# Reshaping a minibinder against a GNAT family acetyltransferase

The target is a GNAT family acetyltransferase from Cytobacillus oceanisediminis, or possibly one domain of it: MTHPDYRGRGLSAGLMTKVISDYENKCDLMYLFANRSVLNFYPKFGFKPYEERQFWIGTDELKPSPANGVRKLNGMNSNDLKFIHEFASKRILLSSKLAAEGTENILMFYCSNVFNEDIYLMEDENAIVLLKEEQETLHVYDVISEAKIHIKPVLSKFISGRTKEILFHFTPGFPDINPAARSFHPDEVLFIRTPEELMLPANFKHPLTSQA

The starting design is a minibinder of 94 residues: DDEPEYRLQLLLSSRQDDDRVSLDLELPDGSPFIRAVRDEDGDLHAVIVFVDDDGDVRVERLFFAADDPGARAFLDAVRSYLPGPVNKARVRQR

Computed backbone of the complex, before any changes:
């Protein structure tokens, strides 16, 4: 366990310098999510903060429907995890603006340790979704599919009369919705270091289940 | 669509801060993801995720009480394999 005092001292700086030296010519950019207690550390190494937005829709255009063809998966079950991993290996990026790739082990961490009871196989839509309703918000943490899908049929199977909004924890790119973007206060701040000027979309959200 | 589209590819993921170590190493046959976090009582909780030789997803959970010297030994061992606390990306064209 690194004591908090070490974050701003030579040890952490030495590690950062080594990482930059080792990888600067092996990638197009480097990024990280920083705890708000250390926001002044990473700019010393050329990282800049970037503001993420929260994407949401209201439920006006959604009608609750029976949850037919919905099979709950268990993130604590090794057979289900293997199935999810194999299913996710065939996924396409559903976001048209920003997405992450090569993060399957990070997804498995979220499925087994954070959202282990919030995983559903949508048999009709051929998709795995990670989602949970808390209070009046349906949180959509991930949508895994090997083809583009319409999301409204999926959402309709999980909402109720109490549901006031759908909140996406990634940049959604579904043909049947037009999400609004809003400010929020994340626990950690995205920092990006790149040798070239980076042009990100005006509104974006890094996918939660790919966040190390 | 007139806006540029970006696809970020993570080549290597590594993160260290206060009470957290996150690691995603790209090894030839399934790099592990490691997260270690101290809770409010100071106890260290670690999760190691990897795919074994049979293709099974393995999740190993470790616990170290706040005063257990094994916690420091574990964190030191993890840090010896880390290149640092950053994600790397390659931008792809469509």
């Amino acid at each position: 366990m690194t004591h908090p005092d070490y974050r701003g001292r030579g040890l952490s700086a030495g590690l950062m310098t080594k990482v930059i030296s080792d990888y600067e010519n092996k990638c197009d950019l480097m990024y990280l999510f920083a705890n708000r207690s250390v926001l002044n550390f990473y700019p010393k190494f050329g990282f800049k903060p970037y503001e993420e937005r929260q994407f949401w829709i209201g439920t006006d255009e959604l009608k609750p429907s029976p949850a037919n063809g919905v099979r709950k998966l268990n993130g604590m079950n090794s057979n289900d995890l293997k199935f999810i991993h194999e299913f996710a290996s065939k996924r396409i990026l559903l976001s048209s603006k920003l997405a992450a790739e090569g993060t399957e082990n990070i997804l498995m961490f979220y499925c087994s340790n954070v959202f282990n009871e919030d995983i559903y196989l949508m048999e009709d839509e051929n998709a795995i979704v990670l989602l949970k309703e808390e209070q009046e918000t349906l949180h959509v943490y991930d949508v895994i599919s090997e083809a583009k899908i319409h999301i409204k049929p999926v959402l309709s199977k999980f909402i109720s009369g109490r549901t006031k909004e759908i909140l996406f924890h990634f940049t959604p790119g579904f043909p049947d919705i037009n999400p609004a973007a809003r400010s929020f206060h994340p626990d950690e701040v995205l920092f990006i270091r790149t040798p070239e000027e980076l042009m990100l979309p005006a509104n974006f959200k890094h996918p939660l289940t790919s966040q190390a | 669509d007139d806006e540029p589209e970006y696809r970020l590819q993570l080549l290597l993921s590594s993160r260290q801060d206060d009470d957290r170590v996150s690691l995603d190493l790209e090894l030839p046959d399934g790099s592990p993801f490691i997260r270690a976090v101290r809770d409010e009582d100071g106890d260290l909780h670690a999760v190691i995720v990897f795919v074994d030789d049979d293709g099974d997803v393995r999740v190993e959970r470790l616990f170290f009480a706040a005063d257990d010297p094994g916690a420091r030994a574990f964190l030191d061992a993890v840090r010896s394999y880390l290149p640092g606390p950053v994600n790397k990306a390659r931008v792809r064209q469509r």

Every structure and binding effect described here is computed, and nothing has been measured.

The site is broad. The binder's first strand pairs with the target backbone from Lys97 to Glu101, and its sixth strand pairs with Asp28 to Tyr31. The binder's middle strands cover target helices bearing Leu81, His85, Met108 and Phe109, while its loop from Pro83 to Val86 meets target Met16, Val19 and Tyr23. Each variant is built on the best design so far, the incumbent, and compared with it.

## Glycine 84 to alanine

This substitution ranks higher than the starting design. In the binder's loop, Gly84 only grazes target Val19, whereas alanine rests its methyl group against it. That small nonpolar contact, perhaps helped by a stiffer loop, seems to outweigh the contacts lost between binder Leu8 and target Leu98 and between binder Val86 and target Phe47. Ala84 is carried forward.

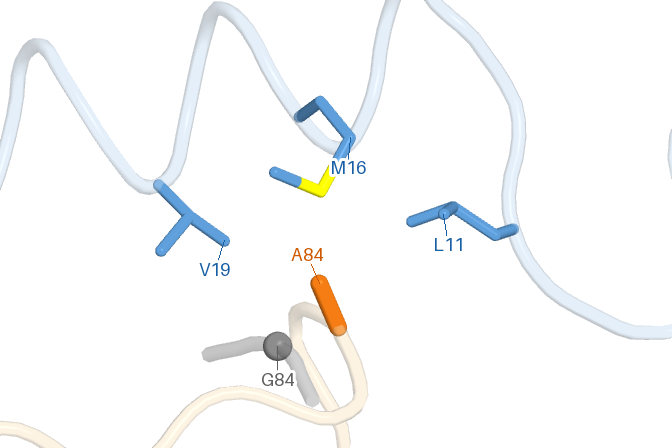
Glycine 84 to alanine, with the old residue in gray, the new in orange, and target Leu11, Met16 and Val19 in blue. The close-ups each come from a single predicted structure, whose polar contacts are dashed; the description keeps to bonds found in a majority of the models.

## Leucine 10 to alanine, phenylalanine 33 to tyrosine, proline 85 to glutamine

The calculation disfavors this variant, so the incumbent stays. On the first strand, Leu10 lies against target Tyr31 and Thr103 and pairs with the backbone of Glu101; alanine keeps only a glancing contact with Tyr31. Binder Tyr33 preserves the third-strand contacts of phenylalanine, and Gln85 loses the loop proline's faint ones. Shortening residue 10 is a plausible cause, though it is not tested alone.

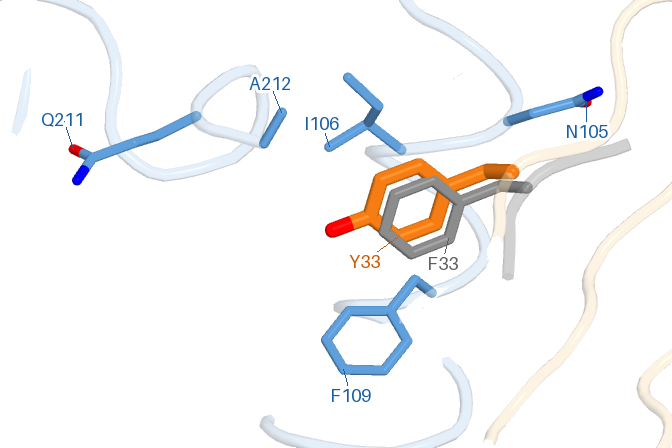
Phenylalanine 33 to tyrosine, beside target Asn105, Ile106, Phe109 and Ala212.

## Leucine 12 to arginine

Arginine comes out behind in the prediction and is dropped. The first-strand leucine sits against target Tyr23, but arginine finds no lasting partner, and the binder shifts. A flexible, charged side chain is probably a poorer match for this patch.

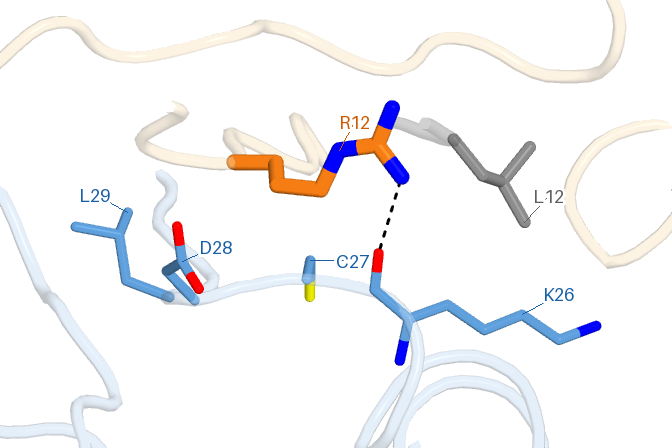
Leucine 12 to arginine near target Lys26 through Leu29, with the old binder laid onto the new pose.

## Arginine 79 to isoleucine

This variant ranks far lower, and Arg79 stays. From the binder's helix, it touches target Arg9, bringing like charges together. Isoleucine removes that apparent repulsion but makes no stable contact. The binder moves, and its Tyr6 loses hydrogen bonds to the backbone of target Lys97, Ala99 and Met199. The local contacts do not explain this movement.

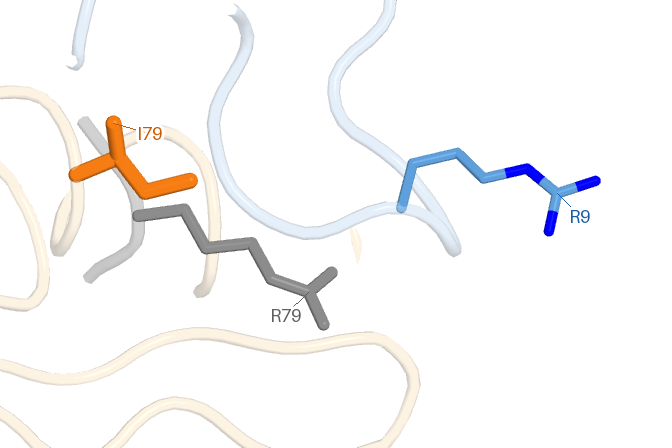
Arginine 79 to isoleucine, beside target Arg9.

## Arginine 7 to lysine, valine 57 to alanine, valine 59 to alanine

Together these are expected to reduce affinity greatly, and none is kept. In the incumbent, first-strand Arg7 touches target Leu93. On the fifth strand, Val57 nestles among target Leu81, His85 and Met108, and Val59 meets target Ser112. The variant cannot be placed reliably on the target. The alanines may leave the helical surface underfilled, but their effect cannot be separated from the lysine's.

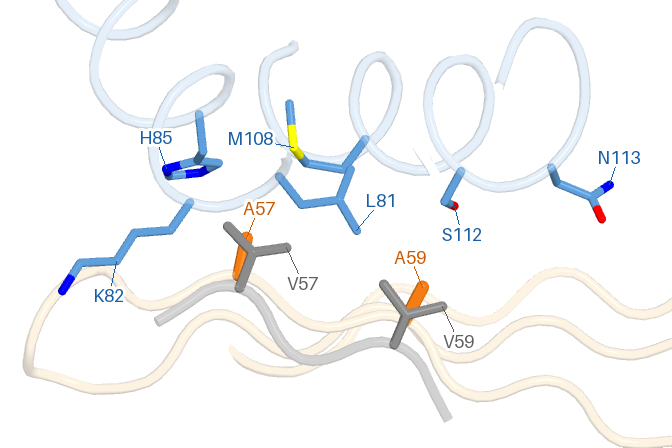
Valines 57 and 59 to alanine, with target Leu81, His85, Met108 and Ser112.

## Leucine 11 to glutamine, arginine 35 to lysine, aspartate 56 to glutamate

The combination ranks far worse and is set aside. Lys35 on the third strand retains arginine's contacts with target Phe109 and Ala212, and Glu56 on the fifth keeps the salt bridge to target Lys82. Gln11, however, gives up leucine's contact with target Cys27. The binder shifts, and its Leu8 and Leu10 lose their backbone pairing with target Glu101, suggesting that a loosened first strand is the problem.

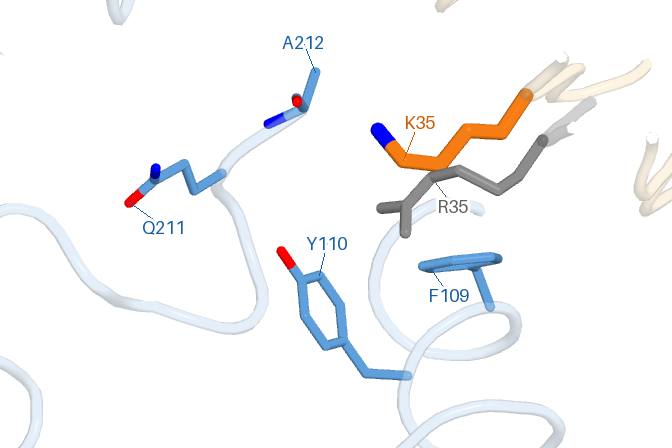
Arginine 35 to lysine, near target Phe109, Tyr110, Gln211 and Ala212.

## Leucine 10 to tryptophan, valine 86 to isoleucine, valine 91 to lysine

This set is strongly disfavored by the calculation, leaving the incumbent in place. Beforehand, Leu10 meets target Tyr31 and Thr103, loop residue Val86 meets target Met16 and Met30, and sixth-strand Val91 lies along target Asp28 and Leu29. All the replacements are larger, so crowding is possible, but no dependable arrangement of the complex emerges to confirm it.

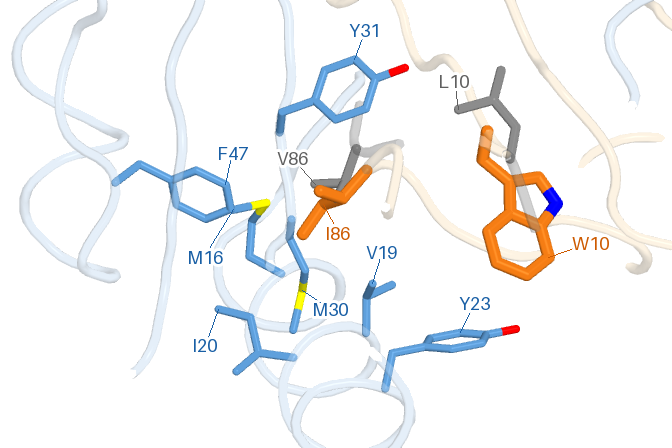
Valine 86 to isoleucine and leucine 10 to tryptophan, with target Met16, Val19, Met30, Tyr31 and Phe47.

## Proline 4 to histidine

Histidine comes out far behind in the prediction, so proline remains. In the binder's opening loop, Pro4 only brushes target Ser96 and Lys97. His4 contacts target Met199, with the binder in a different orientation. Proline's restricted backbone may help position the first strand despite contributing little contact itself.

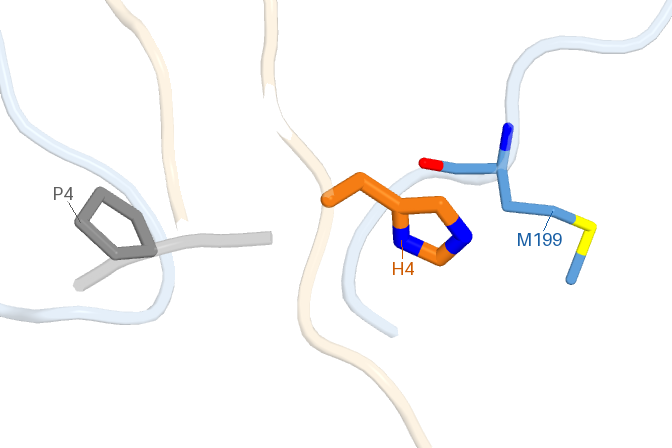
Proline 4 to histidine beside target Met199, with the old binder laid onto the new pose.

## Leucine 10 to glutamine, leucine 82 to isoleucine, lysine 88 to phenylalanine

These substitutions are expected to enhance affinity, and all enter the incumbent. Gln10 keeps leucine's contacts with target Tyr31, Thr103 and Glu101, reaches Ala100, and adds hydrogen bonds to Tyr31, His206 and the backbone of Ser210. The pocket thus offers polar partners that a leucine side chain cannot use.

On the sixth strand, Phe88 keeps lysine's contacts with target Tyr23 and Cys27 and extends to Val19 and Met30, a largely nonpolar patch suited to an aromatic ring. Binder loop residue 82 has no persistent target contact in either form. Gln10 and Phe88 are both plausible contributors, but neither is isolated.

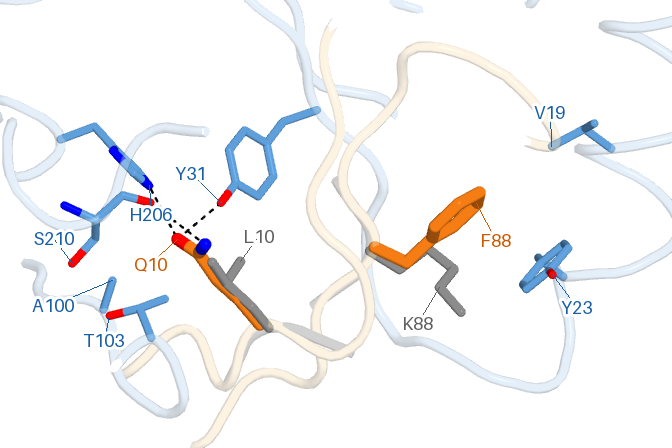
Leucine 10 to glutamine and lysine 88 to phenylalanine, with target Val19, Tyr23, Tyr31, His206 and Ser210.

## Leucine 8 to tryptophan, phenylalanine 33 to leucine, alanine 84 to tyrosine

The variant ranks far below the new incumbent and is discarded. Binder Leu8 normally touches target Leu98 within the strand pairing, Phe33 covers target Asn105, Ile106, Phe109 and Ala212, and Ala84 meets target Val19. The altered binder's placement is too uncertain to read. Excess bulk at positions 8 or 84, or loss of the ring at 33, could be responsible.

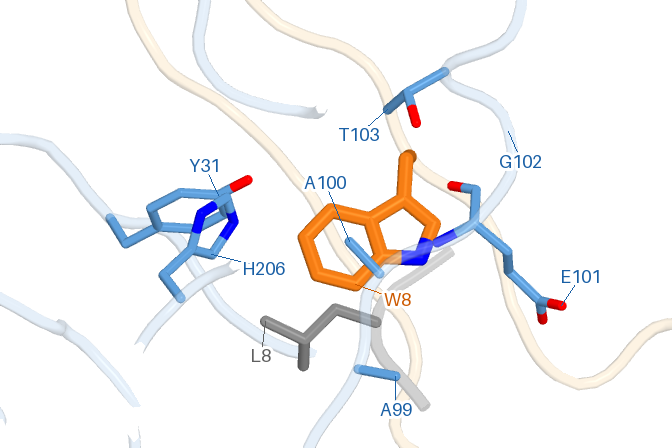
Leucine 8 to tryptophan near target Tyr31, Ala99, Glu101 and His206, with the variant laid onto the earlier design's pose.

## Asparagine 87 to glutamate

Glutamate ranks lower, and Asn87 is retained. Both residues pair the sixth strand with target Tyr31, but asparagine makes a further hydrogen bond to that residue's backbone. Its amide can donate a hydrogen bond where a carboxylate cannot, which may explain the preference. Binder Gln10 also loses its contacts with target Ala100 and Ser210.

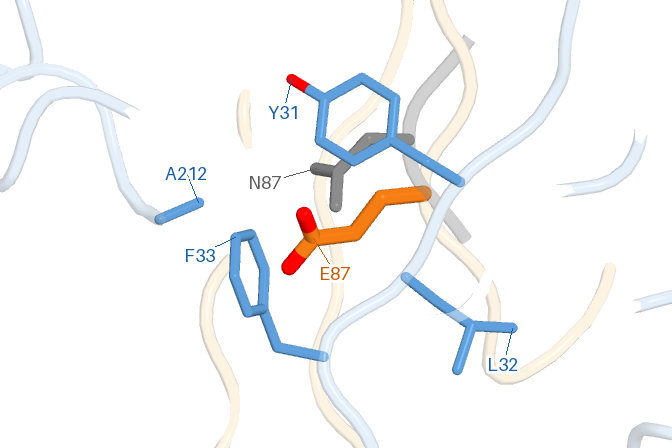
Asparagine 87 to glutamate, beside target Tyr31, Leu32, Phe33 and Ala212.

## Glutamate 5 to aspartate, glutamine 9 to lysine, arginine 90 to proline

The calculation heavily disfavors this trio, and the incumbent stands. Loop residue Glu5 pairs with the backbone of target Lys97, which Asp5 only skims. Lys9, like glutamine, touches target Glu101. Binder residue 90 makes little contact before or after, but proline may distort the sixth strand. Hydrogen bonds from Asn87 to target Tyr31 and from Gln10 to target His206 are also lost, although the backbone pairing of Asn87 survives. The penalty may therefore have several sources.

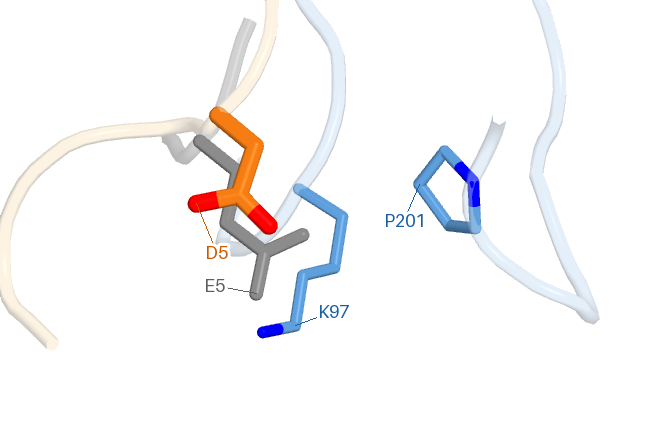
Glutamate 5 to aspartate, with target Lys97 and Pro201.

## Leucine 8 to phenylalanine

This substitution is expected to reduce affinity and is not adopted. Phenylalanine keeps leucine's strand pairing and contact with target Leu98, and also reaches Leu29 and Tyr31. Elsewhere, binder Arg35 loses its hydrogen bond to target Ala212, and Val91 parts from target Leu198. Accommodating the ring may cost more than it gains, consistent with the earlier variant containing Trp8.

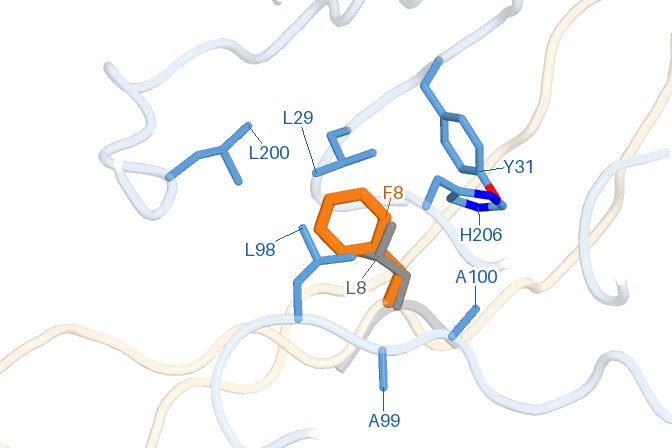
Leucine 8 to phenylalanine, among target Leu29, Tyr31, Leu98 and Leu200.

## Glutamine 9 to arginine, proline 32 to alanine, phenylalanine 50 to tyrosine

This variant comes out ahead in the prediction and becomes the incumbent. Binder Arg9 touches target Glu101 as glutamine does, while residues 32 and 50, on the third and fourth strands, remain at the fringe of target Asn105. The gains appear elsewhere: binder Pro4 meets target Ser95, and binder Ser31 gains a hydrogen bond to Asn105.

Arginine may complement the charge of Glu101, but no salt bridge appears, and the earlier variant containing Lys9 ranks far lower. Removing Pro32 might instead let its neighbor adjust. The contacts leave the cause unsettled.

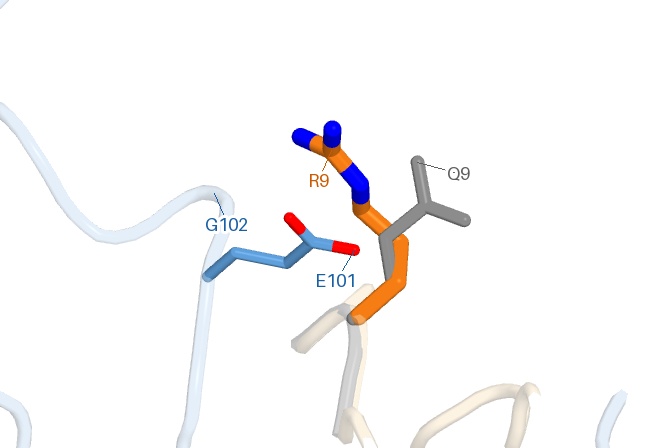
Glutamine 9 to arginine, beside target Glu101 and Gly102.

## Leucine 44 to glutamate

Glutamate here ranks far worse, so leucine stays. Leu44, on the fourth strand, has no sustained contact with the target, yet replacing it leaves the complex without a trustworthy model. Interface contacts cannot explain this; the charge may disturb the binder's own fold.

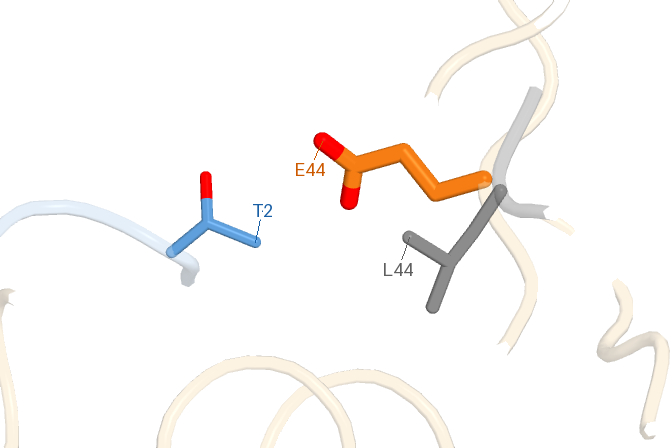
Leucine 44 to glutamate near target Thr2, with the variant laid onto the earlier design's pose.

## The resulting design

The best design overall has this sequence: DDEPEYRLRQLLSSRQDDDRVSLDLELPDGSAFIRAVRDEDGDLHAVIVYVDDDGDVRVERLFFAADDPGARAFLDAVRSYIPAPVNFARVRQR

It carries Arg9, Gln10, Ala32, Tyr50, Ile82, Ala84 and Phe88. It ranks far higher than the starting design, and its interface is predicted with confidence.

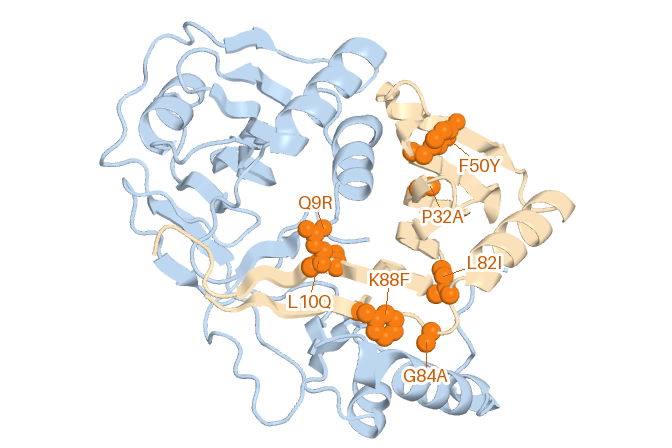
The whole final complex, with the target in pale blue, the binder in pale orange, and side chains that differ from the start as orange spheres.

## What this target wants from a binder

The predictions favor intact backbone pairing along the binder's first and sixth strands. On the first, they prefer leucine to phenylalanine at position 8 and to arginine at 12, and the best design uses Gln10 to reach the polar groups of target Tyr31, His206 and Ser210. In and near the sixth, they favor a small nonpolar residue at 84 and an amide at 87, with aromatic Phe88 facing target Val19 and Met30. Of the retained substitutions, only Ala84 is tested alone.

Across the target helices, the favored design keeps hydrophobic Phe33, Val47, Val49 and Val57. Salt bridges link its Asp56 to target Lys82, and its Arg15 and Arg20 to target Glu188.

The predictions caution against combinations that trim the valines at 57 and 59, put tryptophan at 8 or 10, or place proline in the sixth strand. They also favor keeping binder Pro4, Leu44 and Arg79, whose sparse or seemingly unfavorable contacts understate their computed importance.